# A minibinder against the fumarate and nitrate reduction regulatory protein

The starting design was an 81-residue minibinder that laid its second strand, the following loop and its third helix against the fumarate and nitrate reduction regulatory protein from Bacteroidota.

Target sequence: MAFDHVENADCAHCAKRFTNVFCNAQYDIMEEVNTEKICSSYKKGELIFKEGSRPHGVYCVNYGKIKLSKMGDDGKEQIIRLVKAGDPLGYRALLSGDGYSSSAMAIEDSGVCFIPKELFLGILQKDSILSLEMMKLLSDD

Starting binder: PSAFEILLPVFEKYLKEQGKSEETIKRYLEFAEEYRDQLGVQRDPETGKFTIKPQAIDNDSDEFSHFIYYLFLAIKEHNNQ

Predicted complex (target, then binder):
Amino acid sequence: MAFDHVENADCAHCAKRFTNVFCNAQYDIMEEVNTEKICSSYKKGELIFKEGSRPHGVYCVNYGKIKLSKMGDDGKEQIIRLVKAGDPLGYRALLSGDGYSSSAMAIEDSGVCFIPKELFLGILQKDSILSLEMMKLLSDD
Amino acid sequence: PSAFEILLPVFEKYLKEQGKSEETIKRYLEFAEEYRDQLGVQRDPETGKFTIKPQAIDNDSDEFSHFIYYLFLAIKEHNNQ
Repeated sequence: MAFDHVENADCAHCAKRFTNVFCNAQYDIMEEVNTEKICSSYKKGELIFKEGSRPHGVYCVNYGKIKLSKMGDDGKEQIIRLVKAGDPLGYRALLSGDGYSSSAMAIEDSGVCFIPKELFLGILQKDSILSLEMMKLLSDD
Repeated sequence: PSAFEILLPVFEKYLKEQGKSEETIKRYLEFAEEYRDQLGVQRDPETGKFTIKPQAIDNDSDEFSHFIYYLFLAIKEHNNQ
């Protein structure tokens, strides 16, 4: 059985969607994130989270591609957005306190890291620059 | 034994080390059993390191979020040994 140890997240992979929220943090905060996250591999078709489920942390896509989708009224999947390496995943529901508004599924083999809610919120409290970057992300969505 | 069955005593030991009450420890172990299929626990047989893939979880309680947090910390401490 292959355990995919996802390669350490590189700040360069995080950059495109936003200014790489975790990479813009102070150096010692970035070391904390890198040591405190757990990264897993997801095969094509594997679910990361399900529409309606409660968030218990946030995800960061290290490599691969994830689709966000909702089930439409006609019973057909409606793809909302594609999420790629460097993008955060699931932060809106976590911060709002609502359930996930969409499902997240790998559309190719992907590495995705999980950071539990309490750790993520604690990091935001320690770093006001990071907190401002998250607010910019939420306002742009 | 499964990865989950190996993880449970590791988790219990961690909780005791953190000073959690016996009531809290019992509750968190019950959460682990109840949601074992949604936690996605795997263990690398070569390194002994654990991963988790929590997904499709409908519990919205603060207590469950605290359980996930401490499970995560227990895994991180174990993996860093």

The binder's strand ran past target Ile38 and Ser40, its loop reached from target Tyr42 and Glu46 to Arg54 and His56, and its helix covered a nonpolar patch formed by target Ile38, Phe114, Pro116 and Leu119. All structures and changes in binding described here were predicted by computation, and none was confirmed by measurement. Each mutant was made from the running best, initially the starting design, and every substitution was in the binder.

## The first strand and the surface around target Phe114

Gln42Glu + Arg43Ala + Asp44Ser altered the first strand, where Asp44 rested on target Phe3, Arg43 grazed it and Gln42 had no lasting partner. Put simply, the mutant was predicted to stick about as tightly as before, and it was not kept. None of the new residues held a target contact, suggesting that this edge contributed little.

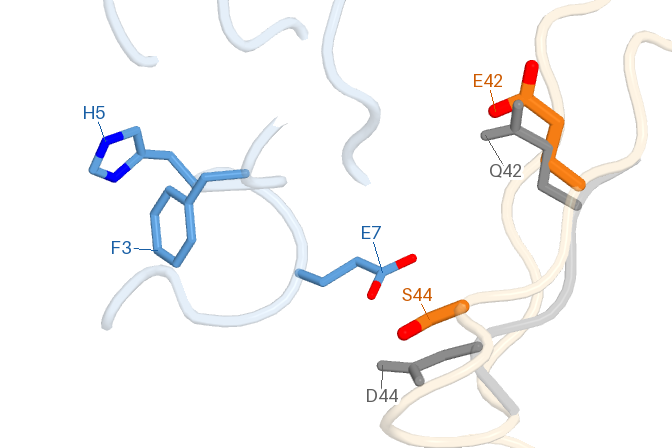
Asp44Ser and Gln42Glu near target Phe3, His5 and Glu7, with old side chains in gray, new ones in orange and target residues in blue. Only one of the repeated predictions is pictured each time, with dashes for its possible hydrogen bonds; only those that persist from model to model count as bonds in the text.

Ile68Asn replaced a helix residue lying against target His56 and Phe114. Following this substitution, the binder was predicted to bind more weakly. It could not be placed reliably on the target, but a polar amide was probably a poor substitute for hydrocarbon beside these rings.

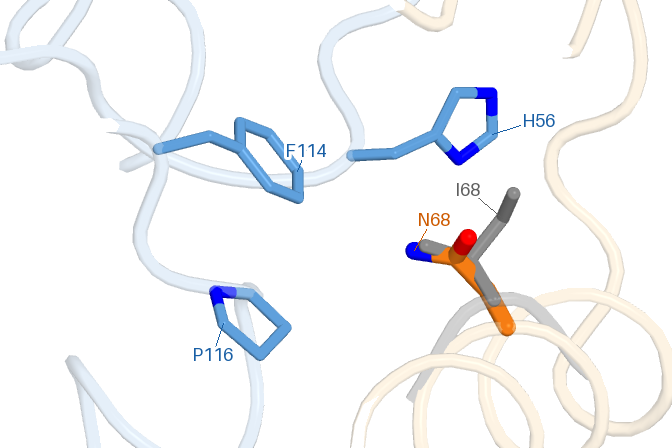
Ile68Asn with target His56, Phe114 and Pro116.

Lys53Leu + Pro54Leu changed the start of the loop. Lys53 lay along target Ser40 and Tyr42, hydrogen-bonded to the Ser41 backbone and formed a salt bridge with Glu46; Pro54 touched target Phe114 and made a backbone hydrogen bond to Tyr59. The binder with this pair was expected to bind less avidly than the running best. No dependable pose emerged. Leucine offers neither lysine's charge nor proline's rigidity, and either loss could have mattered.

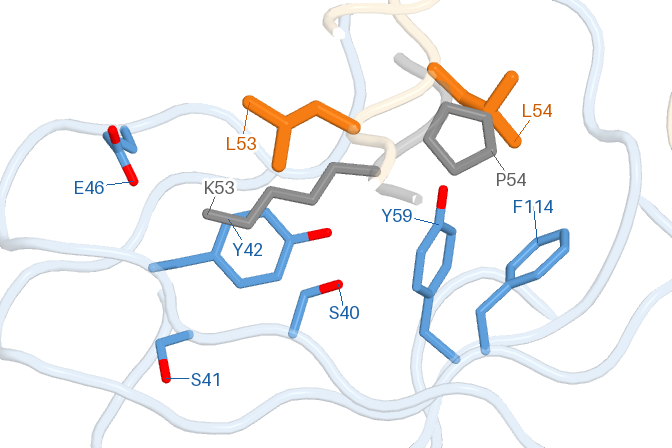
Lys53Leu + Pro54Leu with target Ser40, Ser41, Tyr42, Glu46, Tyr59 and Phe114.

## Where the loop and third helix meet the target

Ser65His changed a small helix residue that only brushed target His56, Lys117 and Glu118. The prediction was an improvement on the running best, and the substitution was carried forward. His65 settled against target His56 and Lys117, although binder Ile57 lost its backbone hydrogen bond with target Arg54. The larger ring probably filled space that serine had left open.

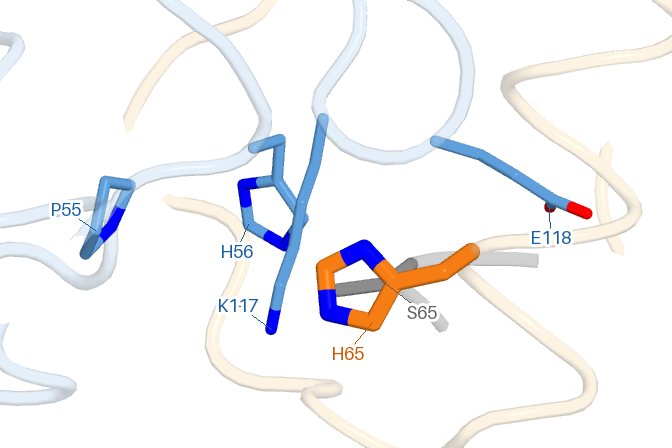
Ser65His with target Pro55, His56, Lys117 and Glu118.

Gln55Tyr + Ala56His + Tyr69Val came next. Gln55 now hydrogen-bonded to the backbone of target Leu47 and Ile48, Ala56 grazed target Ser53, and Tyr69 leaned on target Glu118. In short, modelled binding stayed about the same, and the running best was retained. Tyr55 spread over target Leu47 through Lys50, binder His56 hydrogen-bonded to target Ser53, and Val69 met target Glu118 and Leu119. These gains may have balanced the lost bonds.

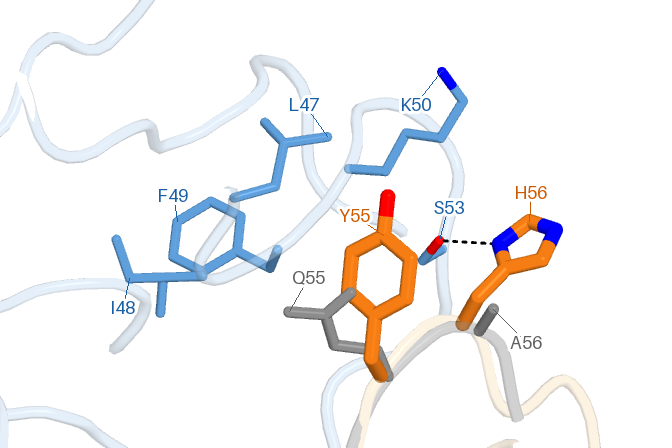
Gln55Tyr and Ala56His with target Leu47 through Lys50 and Ser53.

Ile52Tyr + Ile57Glu + Phe72Trp replaced isoleucines touching target Phe114 and His56, respectively, and a ring spanning target Glu36, Lys37, Ile38, Phe114 and Pro116. After these substitutions, computed binding was weaker. Tyr52 added target Ile38, Trp72 added target Leu119, and Glu57 met target His56 through a backbone hydrogen bond. However, binder Thr51 left target Ile38 and binder Gln55 lost its hydrogen bonds, so the extra bulk may have displaced other parts of the interface.

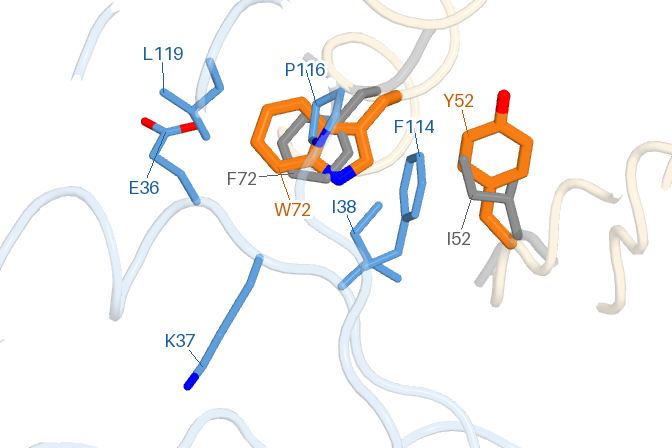
Phe72Trp and Ile52Tyr with target Glu36, Lys37, Ile38, Phe114, Pro116 and Leu119.

## The helix beside target Glu118 and Glu36

His66Asn replaced a ring that lay against target Glu118 and hydrogen-bonded to it. This mutant was expected to bind about as avidly as the running best and was not adopted. Asn66 scarcely reached the glutamate, implying that the original bond was dispensable.

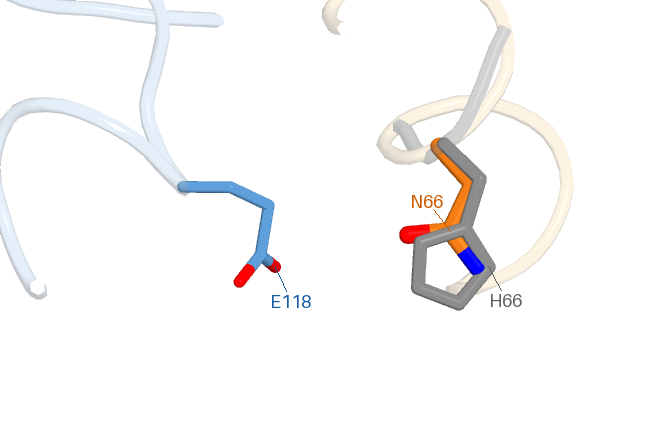
His66Asn beside target Glu118.

Pro54Leu + Tyr69Val + Phe72Met changed the proline on target Phe114, the tyrosine on target Glu118 and the ring across the nonpolar patch. The computed result was a large regression from the running best. Without a reliable pose, the cause remained unclear. Pro54Leu had now appeared in two unfavorable mutants, while Tyr69Val had been tolerated in other company, but no substitution was isolated.

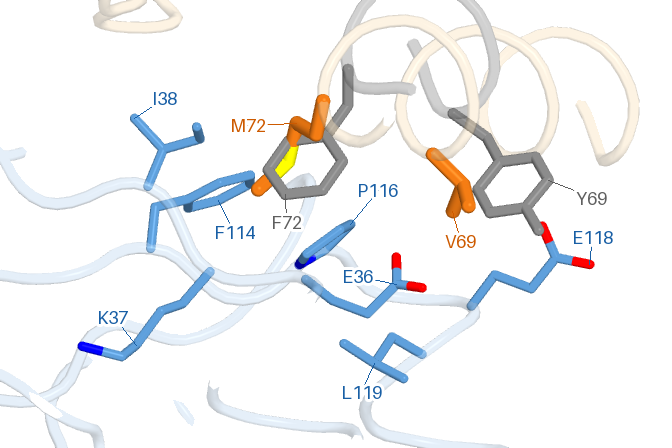
Phe72Met and Tyr69Val with target Glu36 through Ile38, Phe114, Pro116, Glu118 and Leu119.

Ala56Val + Tyr69Arg replaced the alanine skimming target Ser53 and the tyrosine against target Glu118. Put simply, the binder was predicted to stick far less tightly. Val56 reached target Lys50 and Arg69 formed a salt bridge with target Glu118, but the second strand lost its packing against target Ile38 and Phe114. The new charge pair apparently could not compensate for a poorer overall fit.

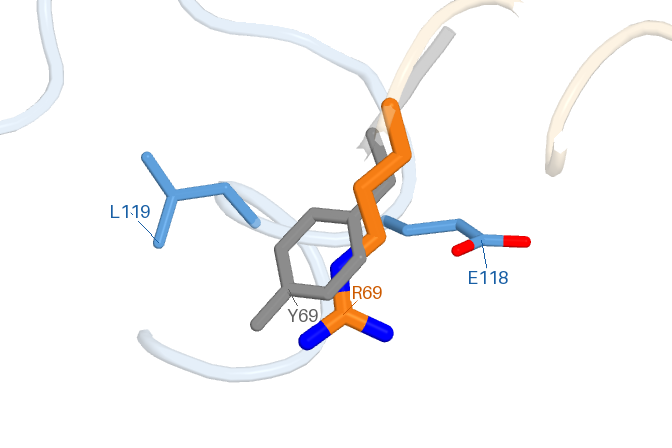
Tyr69Arg beside target Glu118 and Leu119.

Ser61Asp + Tyr69Ile changed that same tyrosine and a loop serine with no persistent target contact. Following these substitutions, the binder was modelled as binding far more weakly. Its position on the target was uncertain, leaving no contacts to explain the loss.

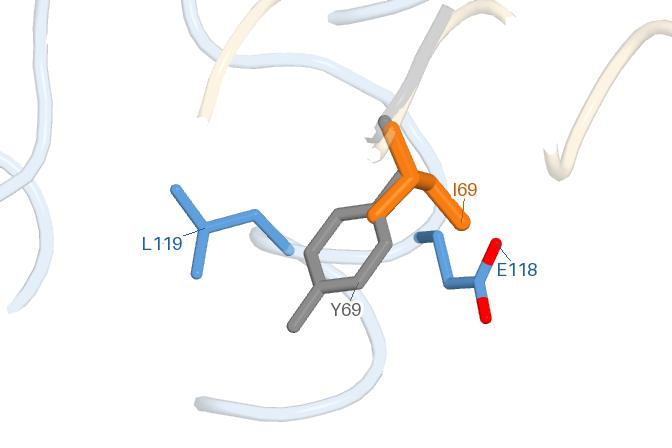
Tyr69Ile near target Glu118 and Leu119, with the mutant overlaid on the earlier design's pose.

Tyr69Ile alone then replaced the ring resting on target Glu118. This binder was expected to bind far less avidly than the running best. It too lacked a trustworthy pose, and Ser61Asp was evidently unnecessary for a large loss. Isoleucine may have fitted this helix site poorly, but losing the ring or adding a branched side chain was an incomplete explanation, since valine had been tolerated alongside Gln55Tyr + Ala56His.

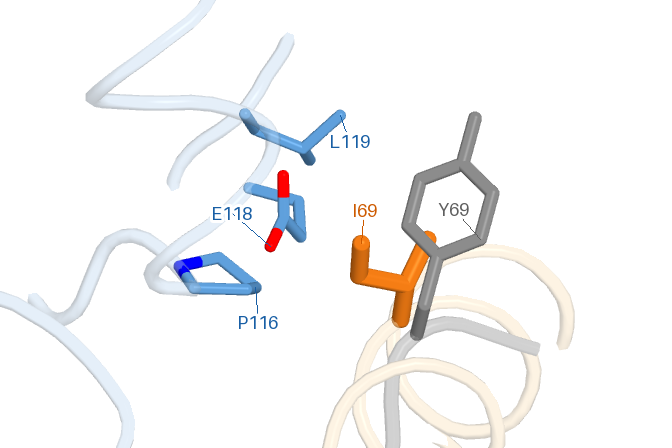
Tyr69Ile with target Pro116, Glu118 and Leu119.

His66Lys + Lys76Gln changed the histidine bonded to target Glu118 and a lysine that touched target Glu36 and hydrogen-bonded to the backbone of target Thr35. Predicted binding improved on the running best, and both substitutions were carried forward. Lys66 only grazed target Glu118, whereas Gln76 lay against target Glu36 and Ile38. A neutral amide may have suited the edge of the nonpolar patch, or Lys66 may have supplied loose electrostatic attraction; their effects were not separated.

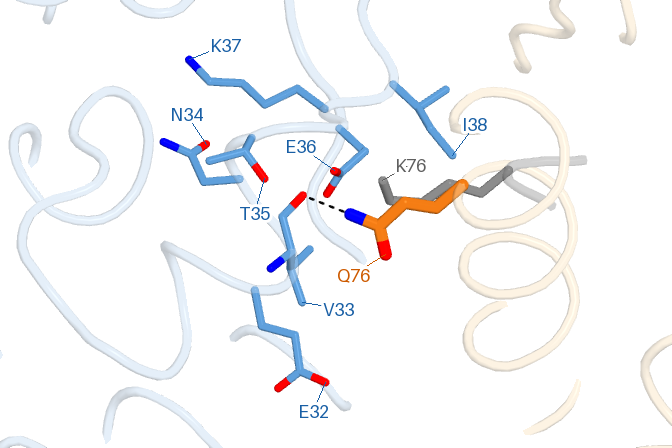
Lys76Gln beside target Glu32 through Ile38.

## The loop and the patch around target Ile38

Asn59His + Asp60Glu + Phe64His altered the region where the loop entered the helix. Asn59 made a backbone hydrogen bond to target His56, Phe64 rested on that same ring, and Asp60 formed a salt bridge with target Arg54. In plain terms, the mutant was predicted to stick far less tightly. His59 merely brushed target Arg54, Glu60 made a backbone hydrogen bond in place of the bridge, and His64 had no steady partner. Binder Asp62 took over the bridge, apparently without making up for the rearrangement.

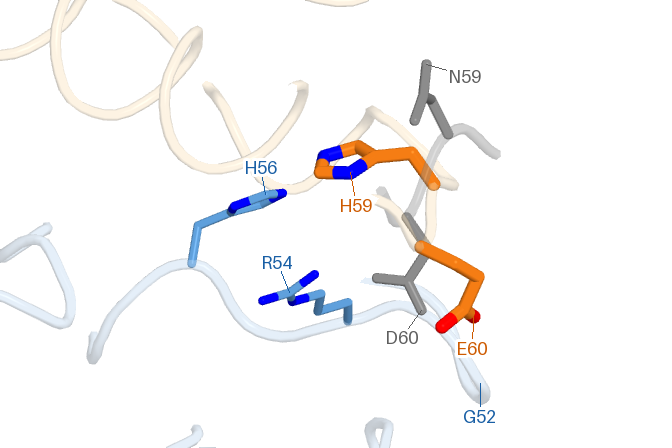
Asp60Glu and Asn59His near target Gly52, Arg54 and His56, with the old binder overlaid on the new pose.

Ile52Leu + Ile57Pro + Ile75Val replaced side chains lying against target Phe114, His56 and Ile38, respectively. Following these substitutions, computed binding was much weaker. Pro57 and Val75 kept their partners, but Leu52 lost target Phe114 while retaining its backbone bond to target Ser40, and binder Gln55 lost its hydrogen bonds. Altered side-chain shapes or proline's backbone constraint may have shifted the strand and loop.

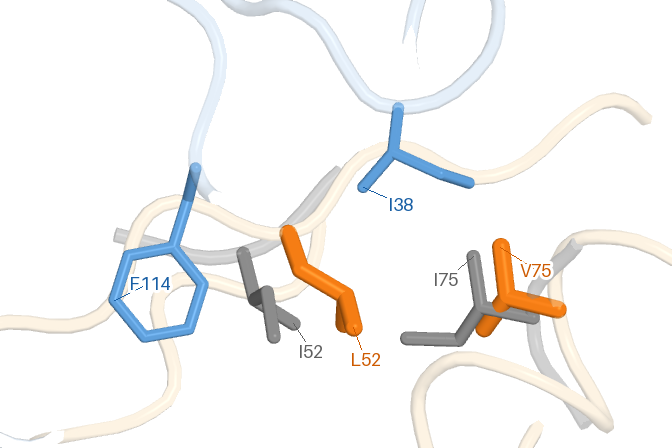
Ile52Leu and Ile75Val with target Ile38 and Phe114.

Ala56Asp put a charge where alanine had made only glancing contact with target Ser53. The mutant was expected to bind about as avidly as the running best and was not kept. Asp56 remained just as marginal, suggesting that this position did little at the interface.

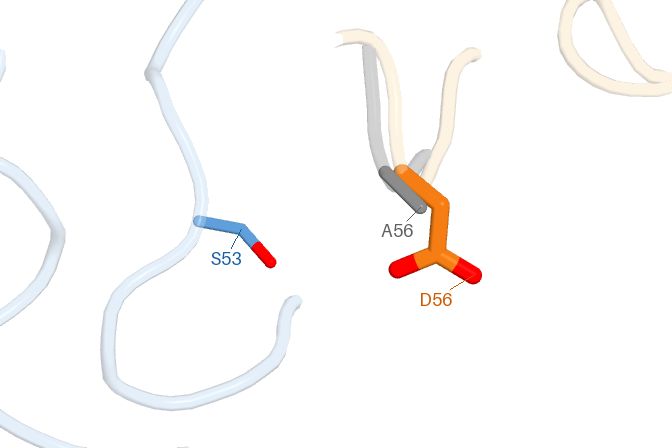
Ala56Asp beside target Ser53.

Lys53Ser shortened the side chain that ran along target Ser40 and Tyr42, bonded to the Ser41 backbone and paired with Glu46. The prediction was a large regression from the running best. Binder Ser53 hydrogen-bonded to target Tyr42 but reproduced none of lysine's other interactions, and binder Gln55 lost its hydrogen bonds. The site probably needed lysine's reach and positive charge, consistent with the earlier mutant containing Lys53Leu.

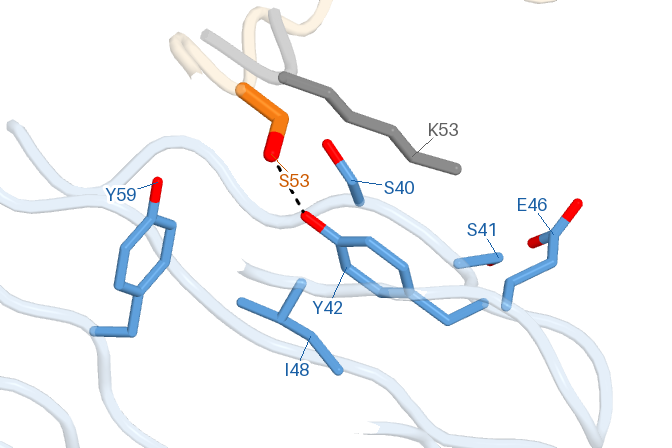
Lys53Ser with target Ser40, Ser41, Tyr42, Glu46, Ile48 and Tyr59.

Gln55Phe + Phe72Ala + Glu77Asn changed the glutamine bonded to the backbone of target Leu47 and Ile48, the ring on target Ile38, Phe114 and Pro116, and a glutamate without a lasting partner. Put simply, the binder was predicted to stick more tightly, and all three substitutions were carried forward. Phe55 covered target Leu47 through Lys50, Ala72 retained only target Ile38, and Asn77 stayed clear, while binder Leu73 gained target Glu36. Broader loop packing and room for the helix to settle may have acted together, although none of the substitutions was tested alone.

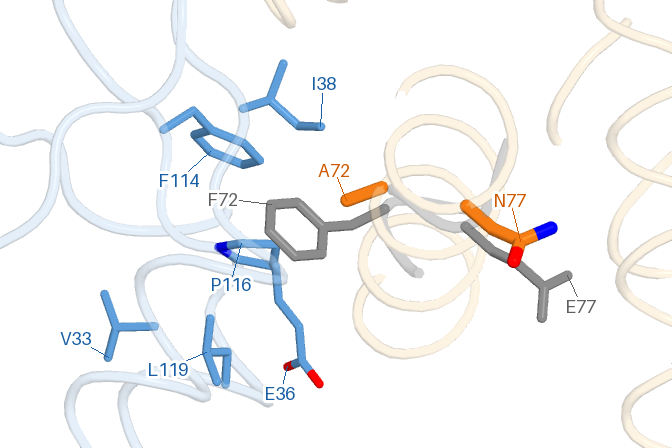
Phe72Ala and Glu77Asn with target Val33, Glu36, Ile38, Phe114, Pro116 and Leu119.

Asp60Ala removed the carboxylate paired with target Arg54. Following this substitution, the binder was predicted to bind far more weakly. No reliable arrangement of the complex was found. The salt bridge probably anchored the loop, in keeping with its loss from this position in the mutant containing Asp60Glu.

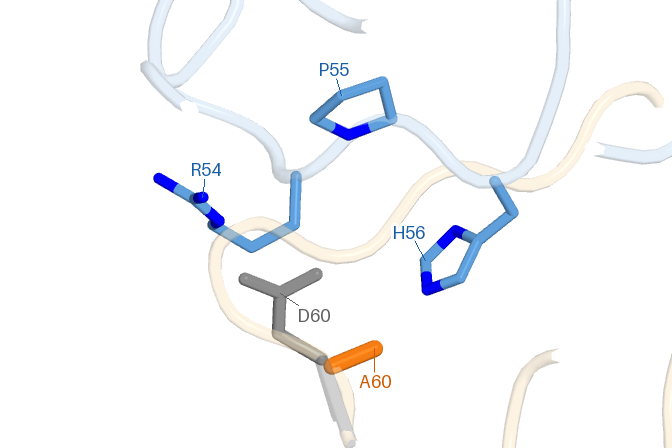
Asp60Ala near target Arg54, Pro55 and His56, with the mutant overlaid on the earlier design's pose.

## The whole interface

The best design overall carried Gln55Phe + Ser65His + His66Lys + Phe72Ala + Lys76Gln + Glu77Asn. It was predicted to bind far better than the starting design, with a confidently modelled interface.

Final binder: PSAFEILLPVFEKYLKEQGKSEETIKRYLEFAEEYRDQLGVQRDPETGKFTIKPFAIDNDSDEFHKFIYYLALAIQNHNNQ

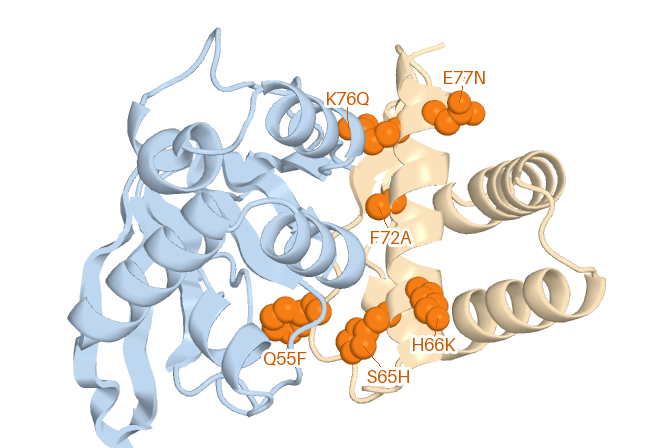
The final complex, with the target in pale blue, the binder in pale orange and side chains that differ from the start as orange spheres.

The predictions favored a binder loop held by complementary charges: a long, positive Lys53 reaching target Glu46, and Asp60 facing target Arg54. On the helix they favored nonpolar Ile68 against target Phe114, a histidine at 65 against target His56 and Lys117, and Tyr69, which finally lay over target Pro116, Glu118 and Leu119 and hydrogen-bonded to target Glu36. Single substitutions supported each of these choices. Support came only from combinations for aromatic Phe55 over target Leu47 through Lys50, small Ala72 and neutral Gln76 beside target Ile38, and Lys66 near target Glu118.

The predictions argued against shortening Lys53 or Asp60 to an uncharged residue, making position 68 polar, or placing isoleucine at 69. With less certainty, they also disfavored arginine at 69, added bulk at 52 and 72, and replacement of Pro54 or Ile57. The first strand's contact with target Phe3 appeared dispensable, whereas new contacts that came at the expense of the second strand and loop often accompanied weaker predicted binding.